# Mutating a minibinder against a Bradyrhizobium excisionase-family protein

The target was an excisionase-family DNA binding domain-containing protein from Bradyrhizobium.

Target sequence: MADNDNNKQRRLVEFKDGCRYGKFGKTKAYELIAQERIRAYKMGGKTLIDLDSIDEYHASLPRVESRAML

Starting binder: SAIEDEIRELLSDLKNVFKRLSSDPARYLPIPITIIRLILGTMPRGTRARRRVLREFNKLMRVVRAGGSLGAIARRIRDVIRATERALQ

Here is the predicted structure of the unmutated complex.
């Protein structure tokens, strides 16, 4: 948890911009929201995505392993 | 309006995901539920239109929680879609 959460402004973008940033399509975005792996908010009817939550999701991705040297 | 446009976009996404529900229900079912929650979050609170969509969503969730059949779940999702379409007319 960041030390200055009380002073941090959320990095929120519109849904389609979140998909672009996160490199996933709309269906995957909805799935990630359902799994609480990325965070979404409503502002005046618009769905906004928290870019920090996308960064957290990316950090959780498995690294593709090099094939073992035989 | 901007609100109606957002509801129309969410509804389109809901319909598209709904078409795929039968292929892998365990994976896909949370997605329409999430989209419906986003539709409800877009609709103005305290309106008859929102209350109708919420009522159909509550019926859907009761079927889901009871372990209902895919057919029963699909019927409830269609009812949510119809209620949302009525709200846009």
């Amino acid at each position: 948890m960041a030390d200055n959460d009380n002073n941090k402004q959320r990095r929120l973008v519109e849904f389609k911009d979140g998909c672009r940033y996160g490199k996933f399509g709309k269906t995957k975005a909805y799935e990630l929201i359902a799994q609480e792996r990325i965070r979404a908010y409503k502002m005046g009817g618009k769905t906004l995505i928290d870019l920090d939550s996308i960064d957290e999701y990316h950090a959780s991705l498995p690294r593709v392993e090099s094939r073992a040297m035989l | 309006s901007a609100i109606e446009d957002e509801i129309r976009e969410l509804l389109s996404d809901l319909k598209n995901v709904f078409k795929r529900l039968s292929s892998d229900p365990a994976r896909y079912l949370p997605i329409p539920i999430t989209i419906i929650r986003l539709i409800l979050g877009t609709m103005p609170r305290g309106t008859r239109a929102r209350r109708r969509v919420l009522r159909e969503f509550n019926k859907l969730m009761r079927v889901v929680r009871a372990g209902g059949s895919l057919g029963a779940i699909a019927r409830r999702i269609r009812d949510v879609i119809r209620a949302t379409e009525r709200a846009l007319q």

All structures and binding effects here are computed estimates that only experiments could confirm.

## Variant 1

Asp13Leu/Ile31Arg/Ile35Met/Thr42Arg was predicted to bind far worse, so the starting design remained the template for further mutations. No reliable pose emerged. Leu13 removed a helix 1 salt bridge to target Lys26, while helix 2 lost the isoleucines resting against target Tyr30 and the threonine hydrogen-bonded to target Lys42 and Gly45.

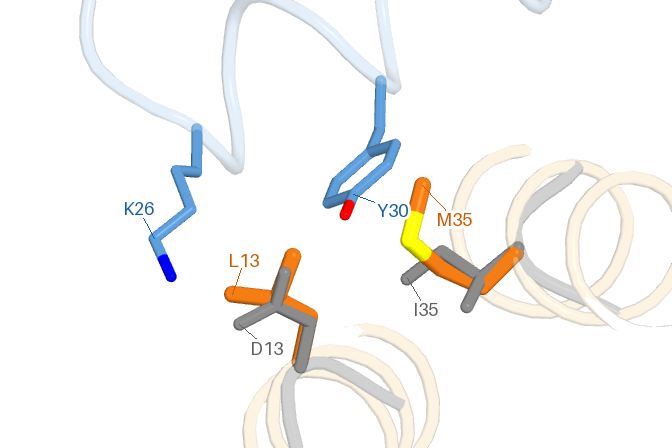
Asp13Leu and Ile35Met on the template's pose near target Lys26 and Tyr30, with old side chains gray, new ones orange and target residues blue. The close-ups each come from a single predicted structure, whose polar contacts are dashed; the discussion ignores those that don't recur across predictions.

## Variant 2

Ile3Lys/Asp13Asn/Ile31Phe/Thr34Ala was expected to reduce affinity sharply, and the model could not place it with confidence. Asn13 lacked the charge that had paired with target Lys26. Phe31 may also have crowded target Tyr30, and Ala34 offered less to target Ile33.

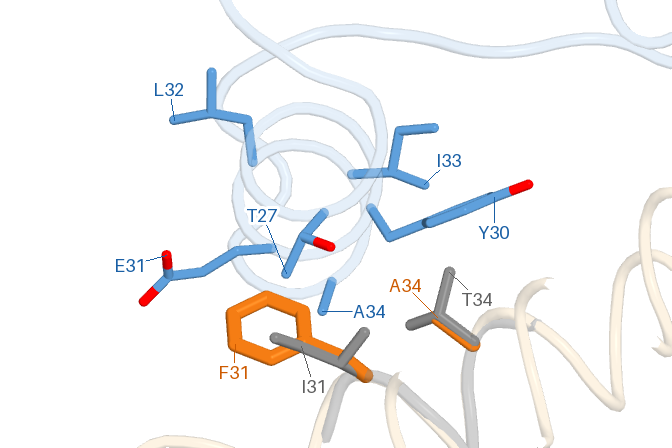
Ile31Phe and Thr34Ala on the template's pose near target Tyr30, Glu31 and Ile33.

## Variant 3

Leu10Glu was predicted to bind better and became the template. On helix 1, Leu10 had leaned against target Tyr30, whereas glutamate formed a salt bridge with target Lys42 and a hydrogen bond to target Thr47. These apparently outweighed the loss of binder Glu6's bridge to the same lysine and of binder Asp13's packing against target Lys26.

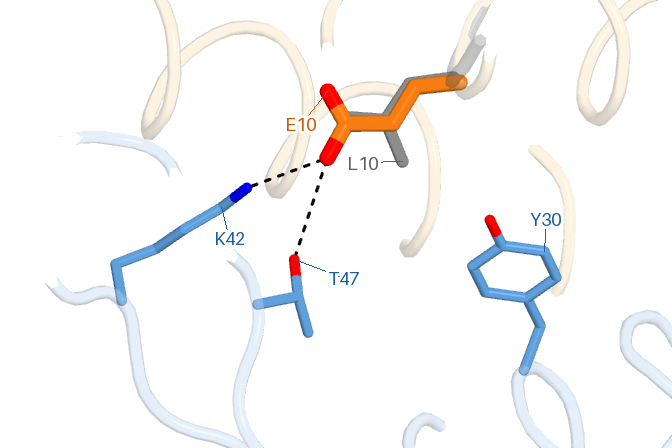
Leu10Glu with target Tyr30, Lys42 and Thr47.

## Variant 4

For Val17Ile/Thr34Ile/Leu38His/Gly41Asn, the predicted effect was strongly negative. Leu38 on helix 2 had nestled against target Tyr30 and Lys42. In a shifted pose, histidine instead met target Phe15 and hydrogen-bonded to target Tyr30 and Thr47. Binder Glu10 lost its polar contacts, so the new bonds seemed a poor trade.

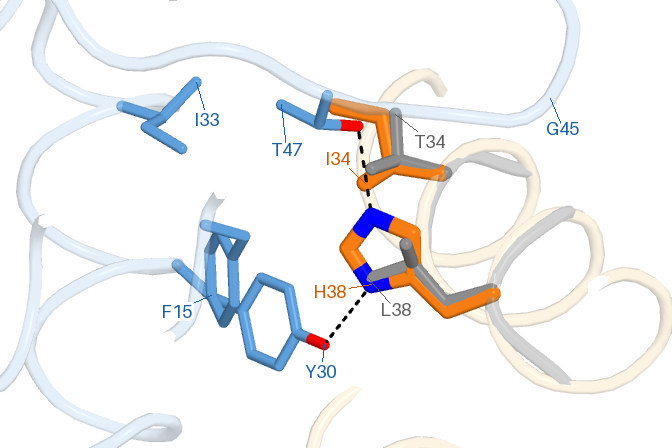
Leu38His and Thr34Ile near target Phe15, Tyr30, Ile33 and Thr47, with the template laid onto the new pose.

## Variant 5

Asp79Asn left predicted binding about the same and was not kept. Neither side chain at this helix 4 position made lasting contact with the target, which probably explained why the charge mattered so little.

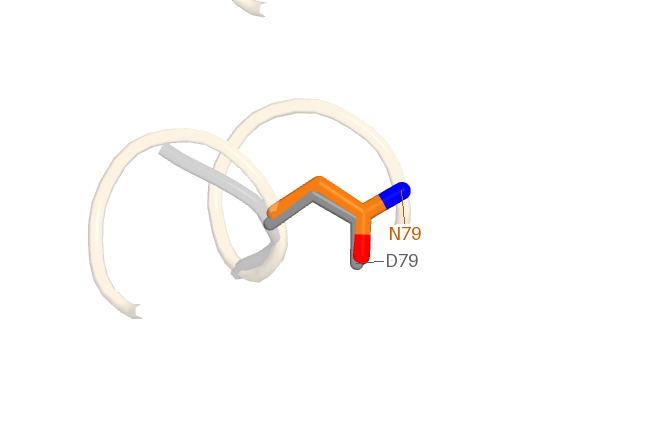
Asp79Asn, with no target residue near enough to draw.

## Variant 6

By the model, Glu6Arg/Ile35Leu/Leu38Val/Gly41Ala was much less likely to bind. Leu35 kept contact with target Tyr30 and Ala41 met target Lys42, but the shorter Val38 lost leucine's packing against both. Arg6 lay against target Gly45 and Lys46, bringing positive charge to a lysine-rich patch. The shortening and the charge reversal were both plausible causes.

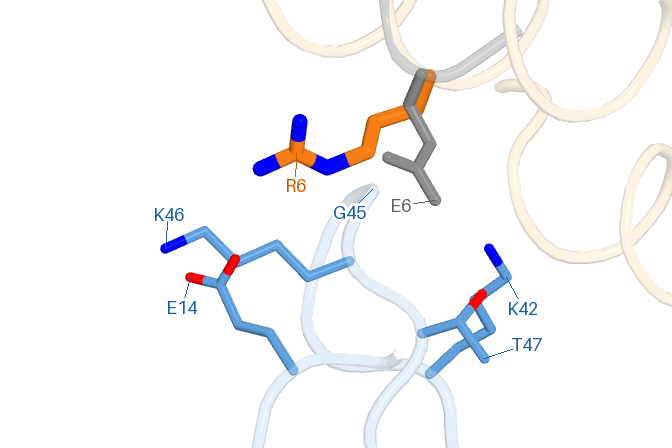
Glu6Arg near target Lys42, Gly45, Lys46 and Thr47.

## Variant 7

Glu9Met/Glu10Leu/Ile35Ser/Leu38Met was predicted to bind much worse, with no dependable pose. The mutations removed helix 1 acids that had paired with target Lys16, Lys26 and Lys42. Small, polar Ser35 was probably also a poor cover for the ring of target Tyr30.

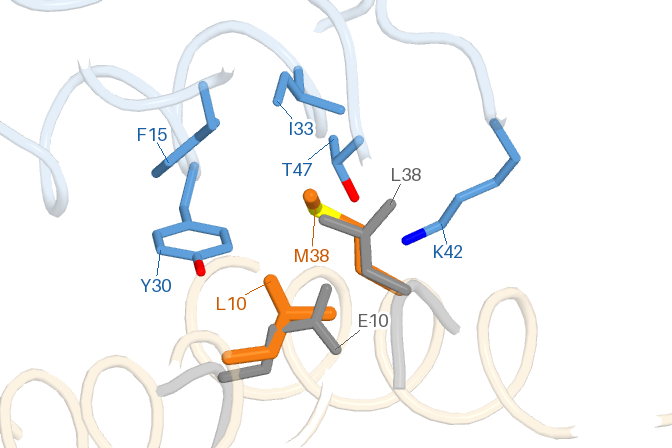
Leu38Met and Glu10Leu near target Tyr30, Lys42 and Thr47.

## Variant 8

With Glu9Arg/Asp13Lys/Ile35Ala/Leu38Glu, expected affinity fell steeply and the binding geometry became uncertain. Positive residues replaced the acids facing target Lys26, likely turning attraction into repulsion. Ala35 and Glu38 also gave up hydrophobic surface beside target Tyr30.

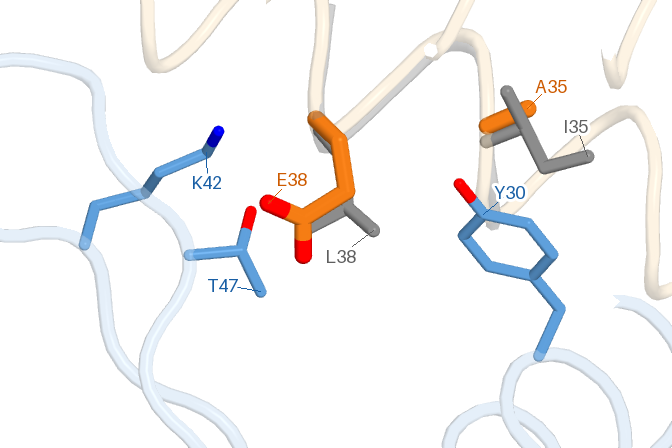
Leu38Glu and Ile35Ala on the template's pose near target Tyr30, Lys42 and Thr47.

## Variant 9

Glu9Pro/Pro30Glu/Thr34Ser/Ile35Thr had a strongly negative predicted effect and yielded no trustworthy complex. Proline removed Glu9's salt bridges and, lacking a backbone NH, may have distorted helix 1. Ser34 and Thr35 offered less nonpolar surface to target Ile33 and Tyr30.

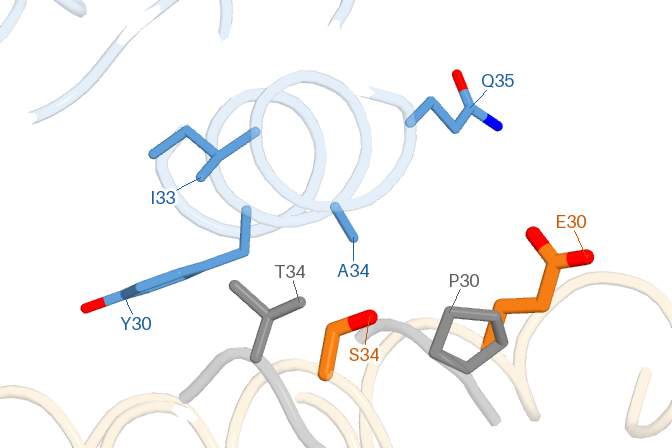
Pro30Glu and Thr34Ser near target Tyr30, Ile33 and Ala34.

## Variant 10

The model judged Glu6Lys/Glu10Lys/Arg27Gln/Leu38Gly far less likely to bind and left its placement unresolved. The new lysines would presumably repel target Lys42. Gln27 could not keep arginine's salt bridge to target Glu31, and Gly38 had no side chain to set against target Tyr30.

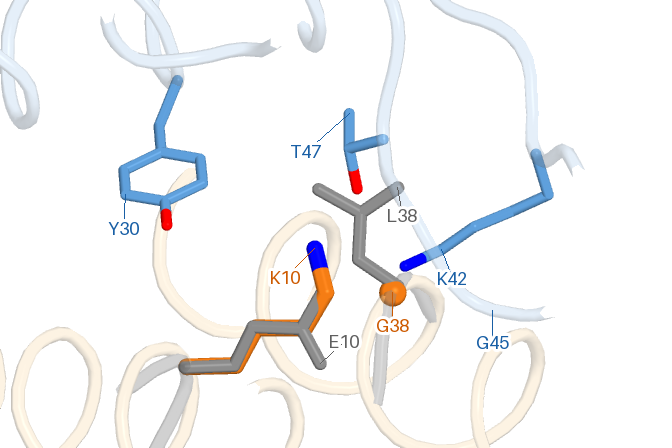
Leu38Gly and Glu10Lys on the template's pose near target Tyr30, Lys42 and Thr47.

## Variant 11

Ile3Leu/Glu9Lys/Val17Ala/Arg27Met was expected to reduce affinity. Glu9 had bridged to target Lys16 and Lys26, and Arg27 to target Glu31, but neither replacement held a steady contact. Binder Glu10 also lost its hydrogen bond to target Thr47. The residues around target Tyr30 were spared, which perhaps limited the damage.

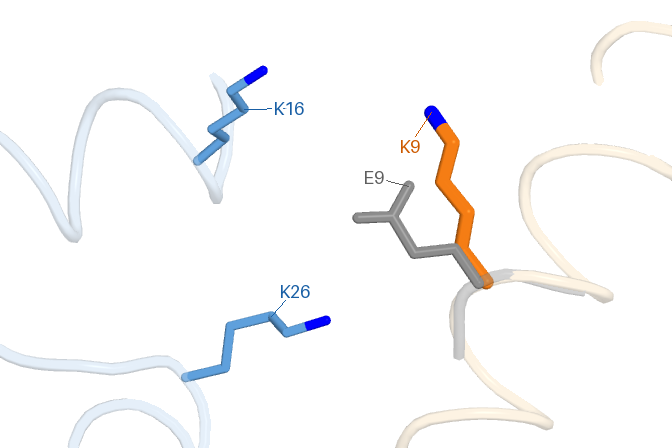
Glu9Lys with target Lys16 and Lys26.

## Variant 12

The predicted effect of Thr42Ala was roughly neutral, and the template stayed as it was. Alanine gave up threonine's hydrogen bonds to target Lys42 and the target Gly45 backbone but still sat against that glycine. In possible compensation, binder Glu6 engaged target Lys42 and Lys46, and binder Leu38 reached target Thr47.

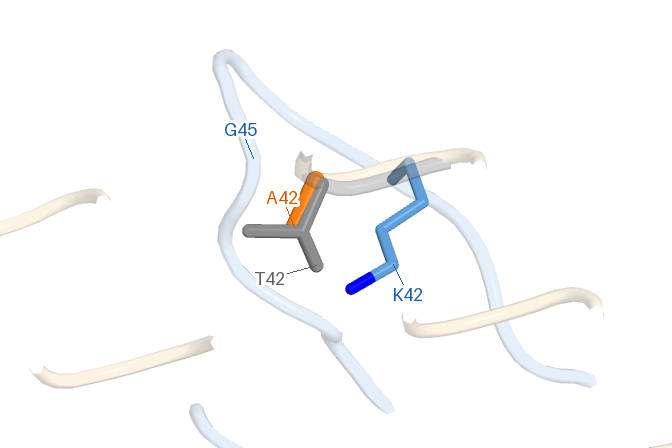
Thr42Ala with target Lys42 and Gly45.

## Variant 13

Asn16Arg was predicted to bind about as well as the template and was not adopted. Asn16 on helix 1 had no steady partner. The longer arginine hydrogen-bonded to target Thr27 but brought its charge near target Lys26, and the two effects may have cancelled.

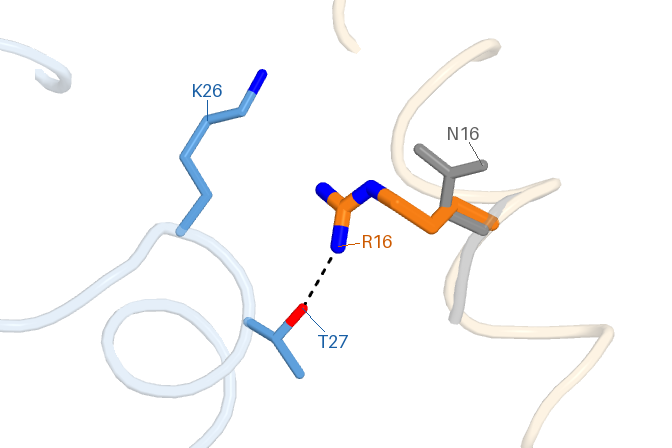
Asn16Arg with target Lys26 and Thr27.

## Variant 14

Glu10Gln/Asp13Val/Pro30Val/Thr34Val was expected to reduce affinity greatly, and no convincing pose was found. Gln10 and Val13 erased the charges that had paired with target Lys42 and Lys26, and valine could not reproduce Asp13's hydrogen bond to target Tyr30. Any contribution from the helix 2 mutations could not be separated out.

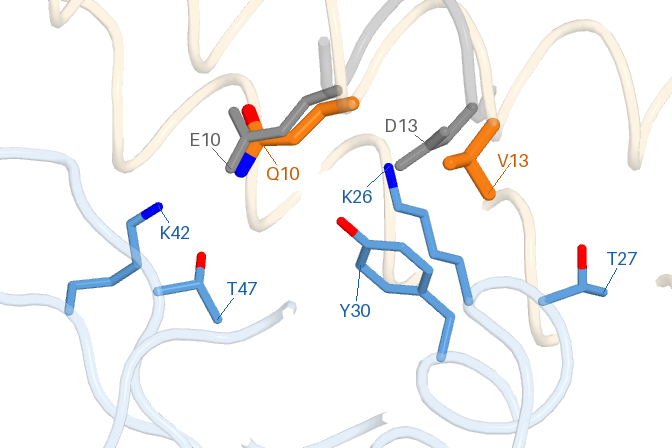
Asp13Val and Glu10Gln near target Lys26, Tyr30, Lys42 and Thr47.

## Variant 15

Glu10Leu/Asn16Glu/Arg45Lys/Arg51Lys was predicted to bind worse. Leu10 returned to target Tyr30 at the cost of glutamate's bonds to target Lys42 and Thr47. Binder Glu6 picked up that lysine, while binder Leu38 lost its backbone hydrogen bond to it. The other mutated positions had no stable target contacts before or after, making position 10 the main suspect.

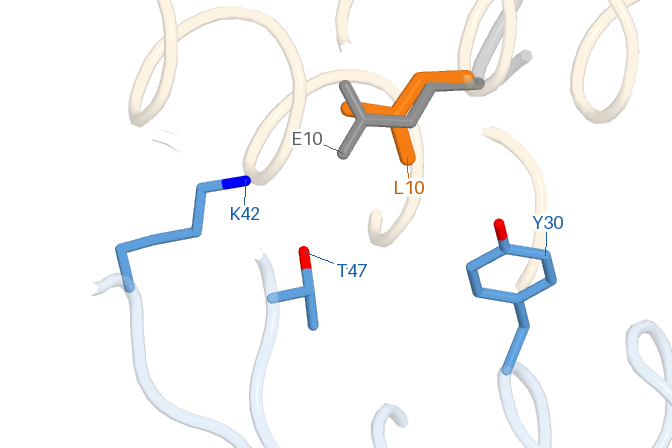
Glu10Leu with target Tyr30, Lys42 and Thr47.

## Variant 16

Arg20Lys made little difference to expected affinity, leaving the template unchanged. Arginine at this helix 1 position had no persistent contact, and lysine kept the charge while only grazing target Thr27.

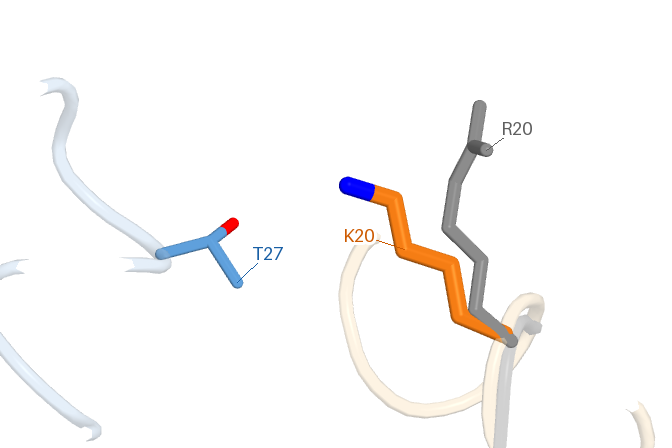
Arg20Lys with target Thr27.

## Variant 17

Glu9Tyr/Asp13Tyr/Ile35Ser/Leu38Asp was far less likely to bind according to the model, which could not settle on a pose. The tyrosines had no charge to offer target Lys26, while Ser35 and Asp38 put polar groups where aliphatic ones had covered target Tyr30. Both helices probably lost their chemical match.

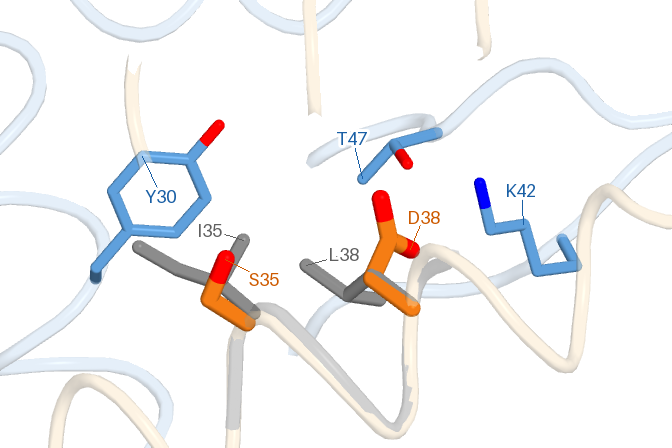
Leu38Asp and Ile35Ser on the template's pose near target Tyr30, Lys42 and Thr47.

## Variant 18

Asn16Arg/Arg20Lys/Tyr28Ile/Thr42Ala was expected to enhance affinity and became the template. As in the single variants, Arg16 hydrogen-bonded to target Thr27, Lys20 brushed it, and Ala42 rested on target Gly45. Binder Glu6 gained a salt bridge to target Lys42 and contact with target Lys46, and binder Asp13 again lay against target Lys26.

Three of these mutations had been about neutral alone, and position 28, never tested separately, had no steady target contact either way. The contacts did not reveal which mutation or combination was responsible.

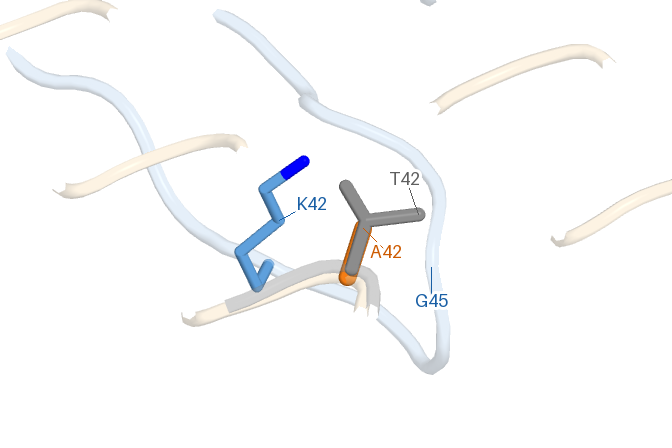
Thr42Ala in the combined variant, with target Lys42 and Gly45.

## Variant 19

Glu10Leu alone had a negative predicted effect and was not kept. Leucine again swapped the bonds to target Lys42 and Thr47 for contact with target Tyr30. Binder Glu6 formed new hydrogen bonds to target Thr47, but apparently could not stand in for an acid at position 10.

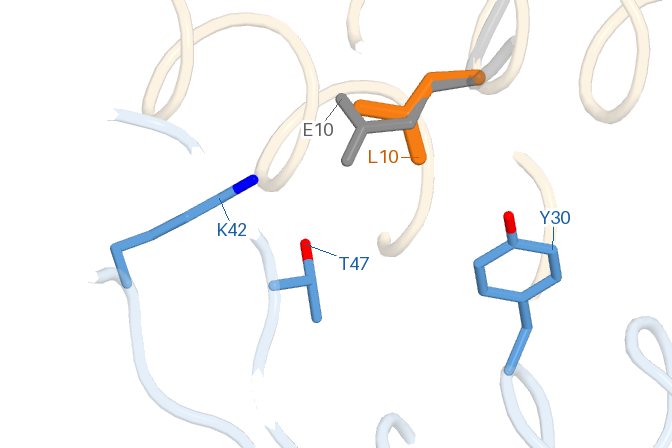
Glu10Leu beside target Tyr30, Lys42 and Thr47.

## What the target wants from a binder

The best design was variant 18, which carried Leu10Glu/Asn16Arg/Arg20Lys/Tyr28Ile/Thr42Ala relative to the start. It was predicted to bind better than the starting design, with a confidently modelled interface.

Final binder: SAIEDEIREELSDLKRVFKKLSSDPARILPIPITIIRLILGAMPRGTRARRRVLREFNKLMRVVRAGGSLGAIARRIRDVIRATERALQ

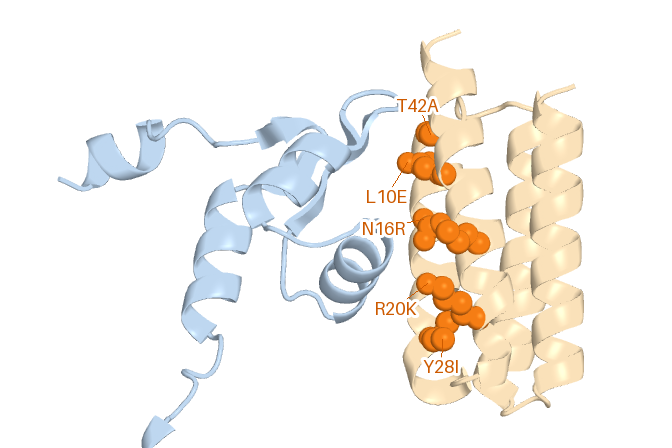
The final complex, with the target pale blue, the binder pale orange and side chains that differ from the start as orange spheres.

The predictions favored an acidic face on binder helix 1, with Glu9 and Asp13 pairing with target Lys26, and Glu6 and Glu10 with target Lys42. Glu10, which also hydrogen-bonded to target Thr47, had the firmest support, since single mutations in both directions favored it over leucine.

On binder helix 2, they favored keeping aliphatic Ile31, Ile35 and Leu38 around target Tyr30, with Thr34 against target Ile33 and Arg27 paired with target Glu31. These preferences were inferred from contacts and combined mutations, so their individual weights remained unknown. Binder position 42 accepted threonine or alanine, and positions 16, 20 and 79 tolerated the single mutations tried.

By the model, the things to avoid were combinations that neutralized or reversed the acids facing the target's lysines, or that put smaller or polar side chains into the hydrophobic cluster around target Tyr30.